# A helical minibinder against bacterial chorismate mutase

A phenylalanine at the end of a helix marked this site on bacterial chorismate mutase, beside a second helix and a histidine-bearing loop. A 94-residue minibinder lay across the site, presenting its second and third helices. All structures and effects came from computational prediction, and none was measured.

Target sequence: MPTRALRGAITCDADSKDEILSRTAQVLTELFARNHIGNDCITSIFFTATADLTAVAPAAGARAFGLTDVPLLCAQEMAVAGSLPRCIRVMLHFDCDLARSELNHVFLRDATALRPDLSEPGDEL

Starting binder: SKYEEKSAAFDELEKLIKELEKLVKGRESSKKFKRAFPHYAFAKATYEQLRALFEKYKPDVGSEAFFVLGLFVKYFGEWVNRVIAFAKKLKAAQ

Here is the predicted structure of the unmutated complex.
Amino acid sequence: MPTRALRGAITCDADSKDEILSRTAQVLTELFARNHIGNDCITSIFFTATADLTAVAPAAGARAFGLTDVPLLCAQEMAVAGSLPRCIRVMLHFDCDLARSELNHVFLRDATALRPDLSEPGDEL
Amino acid sequence: SKYEEKSAAFDELEKLIKELEKLVKGRESSKKFKRAFPHYAFAKATYEQLRALFEKYKPDVGSEAFFVLGLFVKYFGEWVNRVIAFAKKLKAAQ
Repeated sequence: MPTRALRGAITCDADSKDEILSRTAQVLTELFARNHIGNDCITSIFFTATADLTAVAPAAGARAFGLTDVPLLCAQEMAVAGSLPRCIRVMLHFDCDLARSELNHVFLRDATALRPDLSEPGDEL
Repeated sequence: SKYEEKSAAFDELEKLIKELEKLVKGRESSKKFKRAFPHYAFAKATYEQLRALFEKYKPDVGSEAFFVLGLFVKYFGEWVNRVIAFAKKLKAAQ
């Protein structure tokens, strides 16, 4: 069973603990649900946050979902001028038999602008 | 109370899972419902996982873990509602 990677992204309205934890839970839930990912298949989750998000690490809530044995890492996103602000990005590695083209990458809220070709109706809300 | 709010959220999620089950029951071999049944299977397994975590964390209702669990329950419930809408659309197209 090969290892595959999924990308996710979502934006926050504010730099607050509750907002960051909520948006992280939102994008993770959609990644898991749209790809039917069980916790036991996950190899690692890598998060970035833009420099304007400082209140809490996005990974802080992953243990509450039962990801206690999954390696988690948070890093600051590159500060490229003109890039999308208040953005959490996710790279998830997991085992599955799906082809790369069958994976459902998830871009929500203002992050739909990163891959508008992959958006579903309602993802921007 | 915070405990009662989260318990009610889990009760509502359970109702959603049962509603989805009723929509897919008896249609396991239907080509139209082929896509709906894996969603139901995942939803049921995920609900059981979330419920187990609720029992683990409920002694500490003020904890960050209990708060975050509630967030997952909320967003997962929203996804289950979309699956229910999808399954209803398939049933109505008969």

Each trial applied several replacements to the incumbent, the best binder so far. The starting design was the first incumbent.

## The central helix and its flanks

Trial 1 put tyrosine in place of Phe42, glutamine in place of Glu64 and aspartate in place of Tyr75. Phe42 had packed against target Phe32, Ala33, His36 and Ile37. Glu64 had formed a salt bridge with target Lys17, and Tyr75 had hydrogen-bonded to target Ser22 while covering Ala25, Gln26 and Thr29. Predicted binding was far worse than the incumbent's. No reliable pose emerged, perhaps because a small carboxylate could not cover the helix as a ring had.

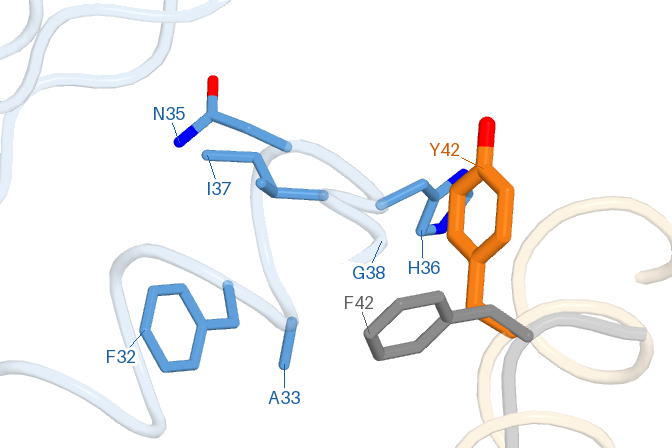
Tyrosine in place of Phe42, overlaid on the earlier pose near target Phe32, Ala33, His36 and Ile37, with the old side chain gray, the new one orange and target residues blue. Dashes in these pictures mark polar contacts in a single prediction; the description keeps to bonds found in a majority of the models.

Trial 2 introduced asparagine in place of Gln49, alanine in place of Leu69 and leucine in place of Phe72. Gln49 had hydrogen-bonded to the backbone of target Phe65, Leu69 had grazed target Ala64, and Phe72 had nestled against target Ala25, Leu28 and Phe65. These replacements sharply reduced predicted binding. The binder's placement became uncertain, possibly because all three side chains had shrunk.

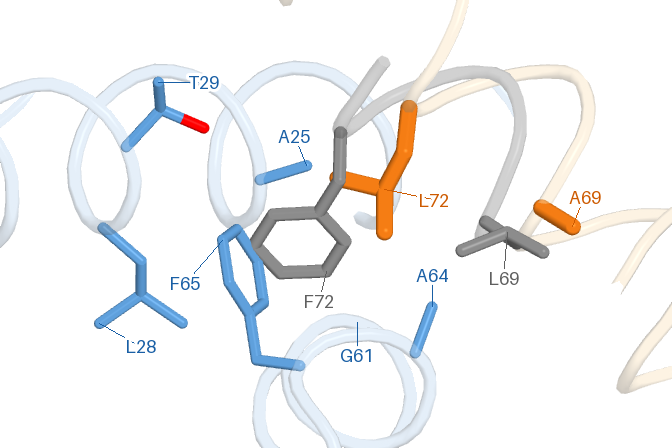
Leucine in place of Phe72 and alanine in place of Leu69, with target Ala25, Leu28, Ala64 and Phe65.

Trial 3 placed glutamate in place of Leu53, which had touched target Phe65 and Gly66, and arginine in place of Trp79, which had covered target Ala33. The variant was probably a much weaker binder than the incumbent. It found no dependable pose, and charges presumably suited these nonpolar contacts poorly.

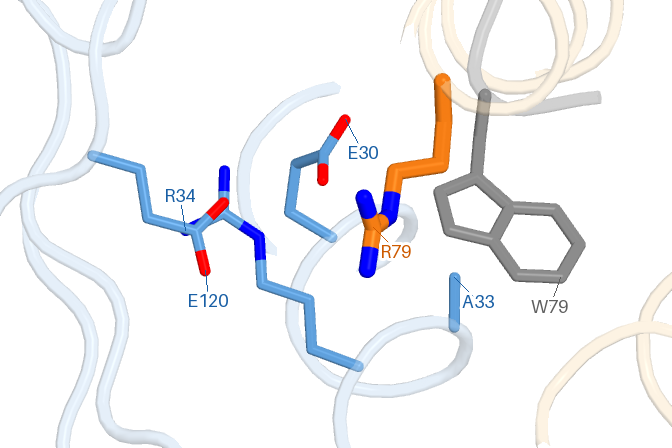
Arginine in place of Trp79, with target Glu30, Ala33 and Arg34.

Trial 4 put leucine in place of Ala65, which had grazed target Ala64, and asparagine in place of the tightly packed Phe72. Interaction was predicted to be strongly disfavoured. Leu65 reached target Arg63 and Ala64, while Asn72 touched target Phe65 and hydrogen-bonded to the Ala64 backbone. The binder's Leu50, Tyr57 and Leu71 each lost packing, which the new contacts apparently did not repay.

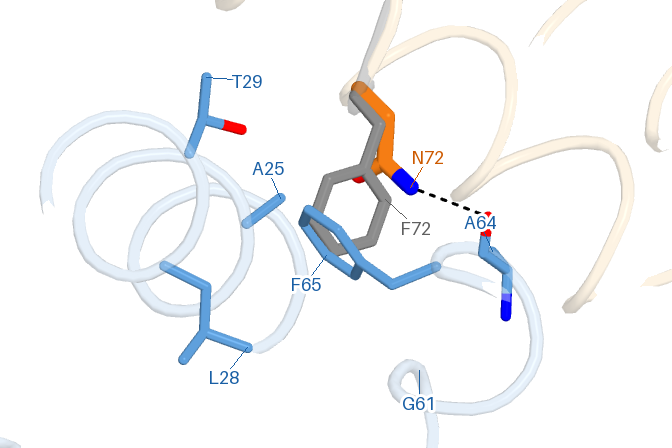
Asparagine in place of Phe72, with target Ala25, Leu28, Ala64 and Phe65.

Trial 5 used leucine in place of Phe42, aspartate in place of Gln49 and valine in place of Leu53, altering contacts with the target's His36 loop and Phe65. Computed binding fell far below the incumbent's. No trustworthy pose remained, and the shorter side chains may have left the second helix poorly seated.

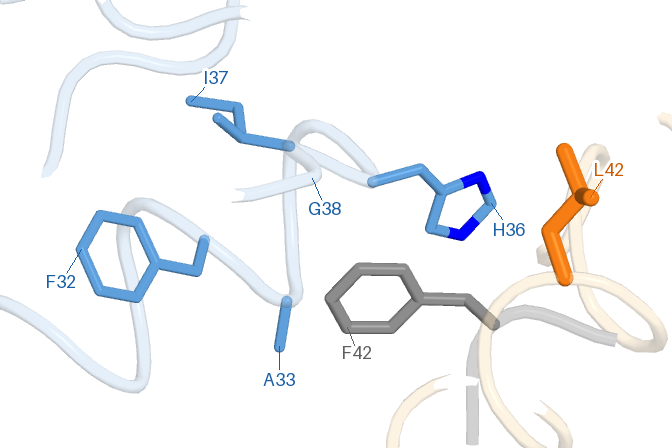
Leucine in place of Phe42, overlaid on the earlier pose near target Phe32, Ala33, His36 and Ile37.

Trial 6 introduced glutamate in place of His39, phenylalanine in place of Glu64 and glutamate in place of Tyr75. The old residues had hydrogen-bonded to target His36, paired with Lys17 and covered the central helix, respectively. Together these greatly reduced predicted binding. The pose was unresolved, as in the earlier trial that removed both the Glu64 charge and the Tyr75 ring.

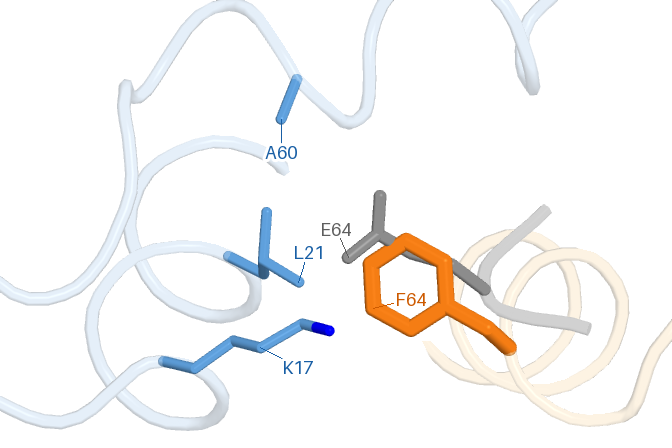
Phenylalanine in place of Glu64, overlaid on the earlier pose near target Lys17 and Leu21.

Trial 7 put tyrosine in place of Phe67, leucine in place of Phe72 and leucine in place of Phe76. Phe67 had rested on target Asp18 and Leu21, Phe72 had lain between target Ala25 and Phe65, and Phe76 had brushed target Thr29. This variant was probably a far weaker binder. It could not be placed reliably, and Leu72, shared with trial 2, was a plausible but unproven cause.

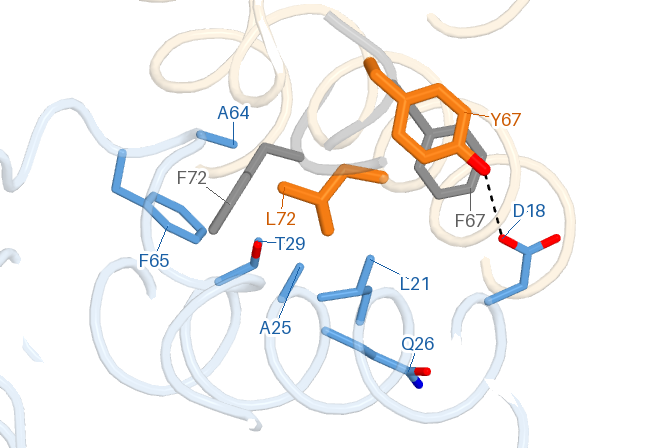
Leucine in place of Phe72 and tyrosine in place of Phe67, with target Asp18, Leu21, Ala25 and Phe65.

## The target's His36 loop and Phe65

Trial 8 introduced alanine in place of Pro38, which had grazed target His36, and aspartate in place of His39, which had packed and hydrogen-bonded there. Interaction was predicted to be favoured, and the variant became the incumbent. Asp39 kept the hydrogen bond, while the binder's Arg35 newly touched target His36 and bonded to the Arg34 backbone. A carboxylate may have suited the histidine, or removing proline may have relaxed the helix.

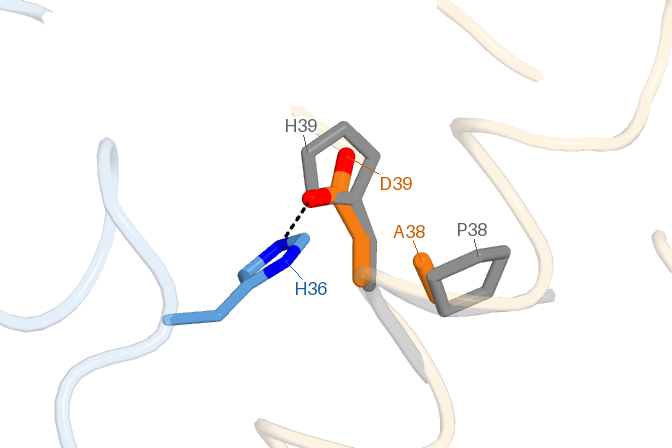
Aspartate in place of His39 and alanine in place of Pro38, beside target His36.

Trial 9 put threonine in place of Asp39 and methionine in place of Phe42, both neighbours of target His36, and histidine in place of Glu64, the partner of target Lys17. Modelled binding was far worse than the incumbent's. No credible pose survived, perhaps because both ends of the interface were disturbed.

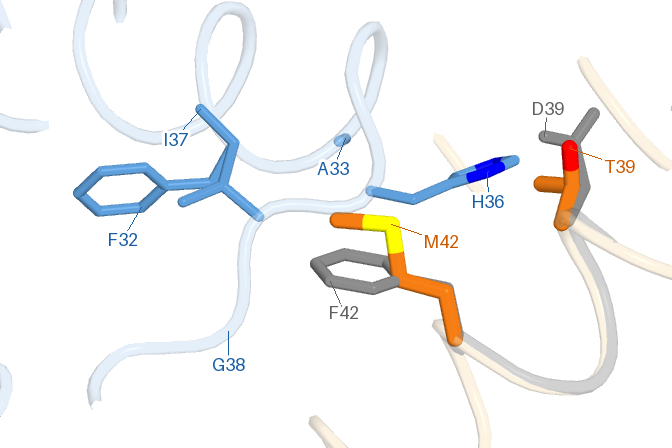
Methionine in place of Phe42 and threonine in place of Asp39, overlaid on the earlier pose near target Phe32, His36 and Ile37.

Trial 10 used leucine in place of Lys6 and alanine in place of Lys22, neither in lasting contact with the target, and tyrosine in place of Leu50, which had touched target Phe65. The replacements boosted predicted binding, and all were carried into a new incumbent. Tyr50 packed against target Phe65, as Val68 now did, and the binder's Tyr57 took over from Gln49 in bonding to that residue's backbone. A snugger aromatic enclosure was a likely reason, although the distant replacements may have contributed.

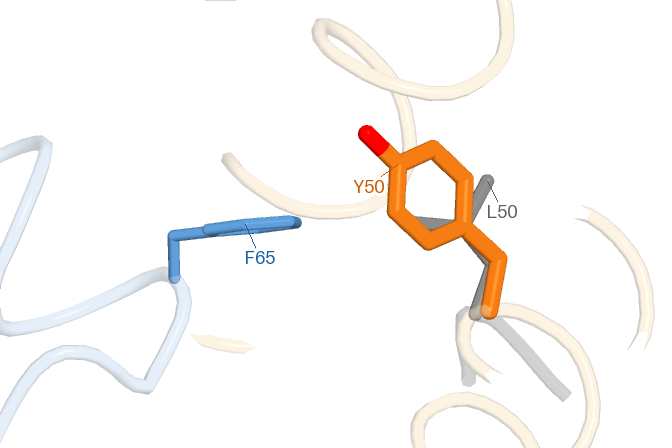
Tyrosine in place of Leu50, beside target Phe65.

Trial 11 placed tryptophan in place of Leu53, a neighbour of target Phe65, and leucine in place of the salt-bridging Glu64. The variant was probably weaker than the incumbent. Trp53 made no persistent contact, Leu64 touched target Ala64 but could not pair with Lys17, and the binder's Tyr57 lost its hydrogen bond. Extra packing along the third helix seemingly did not compensate.

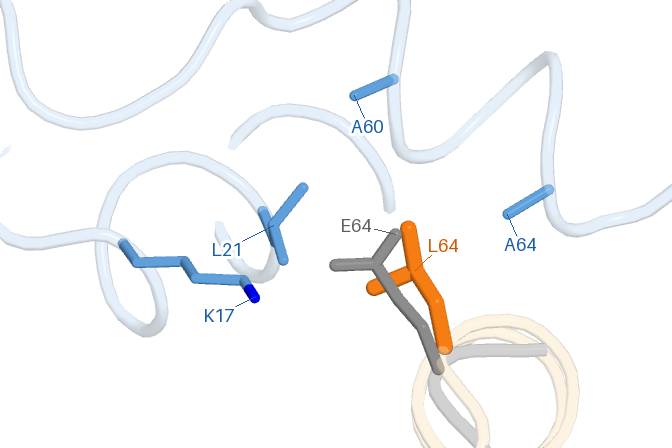
Leucine in place of Glu64, with target Lys17, Leu21 and Ala64.

Trial 12 restored lysine in place of Ala22 and histidine in place of Asp39, and added proline in place of Val61. Only Asp39 had engaged the target, at His36. Interaction was predicted to be disfavoured. His39 still bonded to target His36, but the binder's Arg35 and Tyr57 lost their backbone hydrogen bonds and Leu53 left target Phe65. This fitted a preference for aspartate without isolating it.

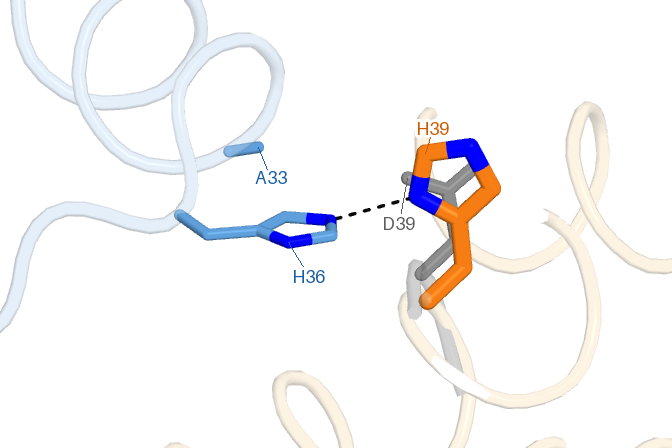
Histidine in place of Asp39, with target Ala33 and His36.

## The Ala25 pocket and the rim

Trial 13 introduced glutamate in place of Gln49, tyrosine in place of Leu71 and methionine in place of Phe72. These had grazed target Asn39, covered Leu21 and Ser22, and filled the Ala25 pocket, respectively. Predicted binding was on par with that of the incumbent, which was retained. Glu49 lay free, Tyr71 touched target Ser22, and Met72 met target Ala64 and Phe65. Flexible methionine apparently supplied enough nonpolar surface.

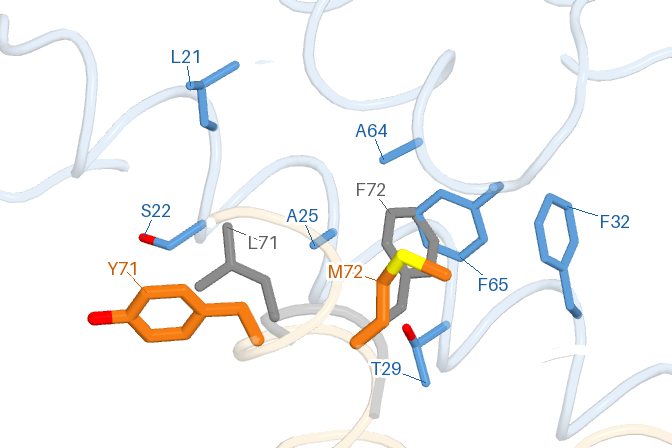
Methionine in place of Phe72 and tyrosine in place of Leu71, with target Leu21, Ser22, Ala64 and Phe65.

Trial 14 put histidine in place of the pocket-filling Phe72 and tryptophan in place of Arg82, which had paired with target Glu30 near the like-charged Arg34. This left predicted binding essentially unchanged, and the incumbent stood. His72 packed against target Ala25 and Phe65 and hydrogen-bonded to Thr29, while Trp82 made no lasting contact. Relief of repulsion may have offset the missing salt bridge.

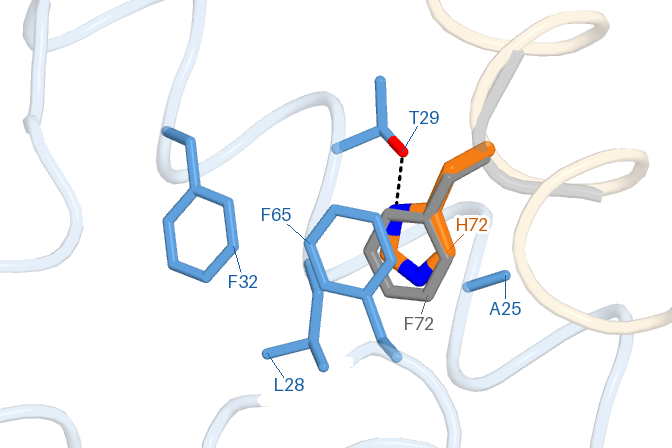
Histidine in place of Phe72, with target Ala25, Thr29 and Phe65.

Trial 15 used isoleucine in place of Ala38, isoleucine in place of Leu69 and leucine in place of Trp79. The first two had brushed target His36 and Phe65, and Trp79 had covered target Ala33. The variant was probably much weaker than the incumbent. Ile38 packed against target His36 and Leu79 still reached Ala33, but the binder's Arg35 and Tyr57 lost their backbone bonds. The contacts did not fully explain so large a drop.

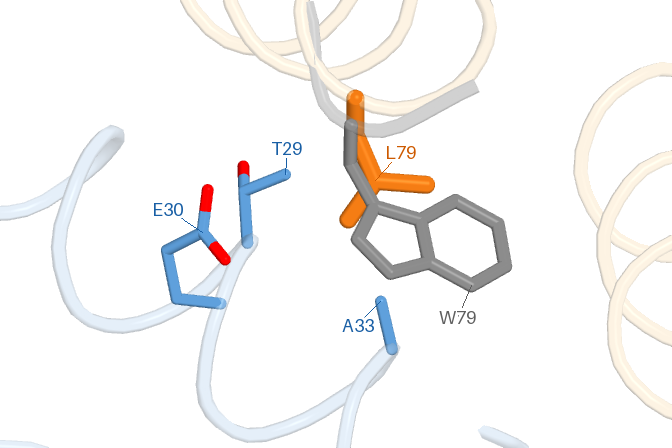
Leucine in place of Trp79, with target Thr29, Glu30 and Ala33.

Trial 16 put tyrosine in place of Arg35, arginine in place of Leu69 and phenylalanine in place of Trp79. These had bonded to the target's Arg34 backbone, grazed Phe65 and covered Ala33, respectively. Interaction was predicted to be disfavoured. The pose shifted, with Tyr35 against target His36, Arg69 free, and Phe79 against target Phe32, Ala33 and Phe65. The backbone bonds from positions 35 and 57 disappeared, perhaps outweighing the added packing.

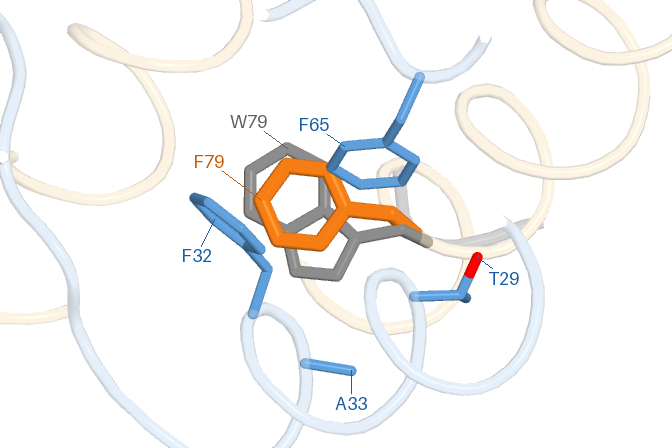
Phenylalanine in place of Trp79, with the old binder overlaid on the new pose near target Phe32, Ala33 and Phe65.

Trial 17 introduced glutamate in place of Tyr57, which had packed and hydrogen-bonded at target Phe65, and alanine in place of Arg82, the partner of target Glu30. Predicted binding was far worse than the incumbent's. Neither new residue held a contact, and the binder's Leu53 left target Phe65, although Tyr50 gained a backbone bond there. Since Arg82 had seemed dispensable in trial 14, losing Tyr57 was the likelier cause.

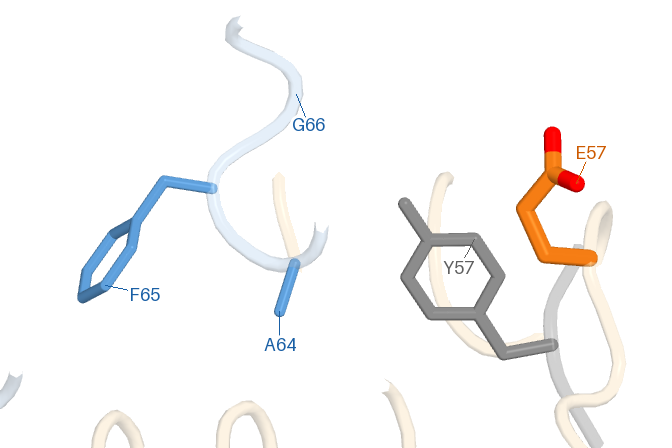
Glutamate in place of Tyr57, with target Ala64, Phe65 and Gly66.

## The whole interface

The best design came from trial 10 and was predicted to bind far better than the start. It carried leucine in place of Lys6, alanine in place of Lys22, alanine in place of Pro38, aspartate in place of His39 and tyrosine in place of Leu50.

Final binder: SKYEELSAAFDELEKLIKELEALVKGRESSKKFKRAFADYAFAKATYEQYRALFEKYKPDVGSEAFFVLGLFVKYFGEWVNRVIAFAKKLKAAQ

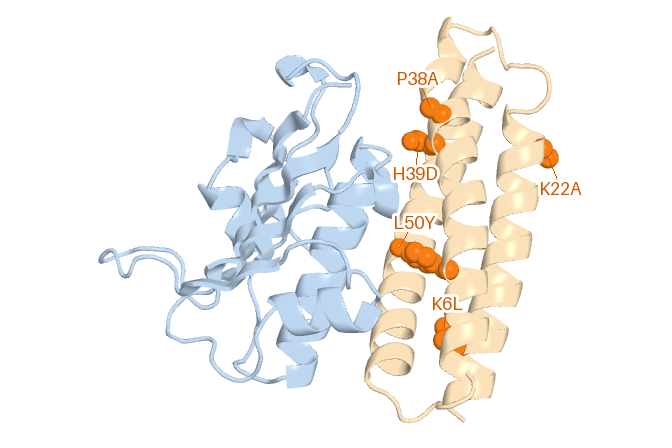
The final complex, with the target pale blue, the binder pale orange and side chains differing from the start as orange spheres.

No replacement was tested alone, so preferences were inferred from combinations. The predictions favoured enclosing target Phe65 with the binder's Tyr50, Leu53, Tyr57, Val68 and Phe72, with Tyr57 also bonding to its backbone. They favoured large rings at binder positions 42, 75 and 79, spanning the target from Ala25 to Ile37. At the edges, they favoured binder Asp39 at target His36, Arg35 at the target's Arg34 backbone and Glu64 at target Lys17.

Binder position 72 appeared to accept methionine or histidine, and Arg82 seemed replaceable. The predictions weighed against combinations that placed leucine or asparagine at 72, introduced charges at 53, 57, 75 or 79, shrank Phe42 or Trp79, or removed the charge of Glu64.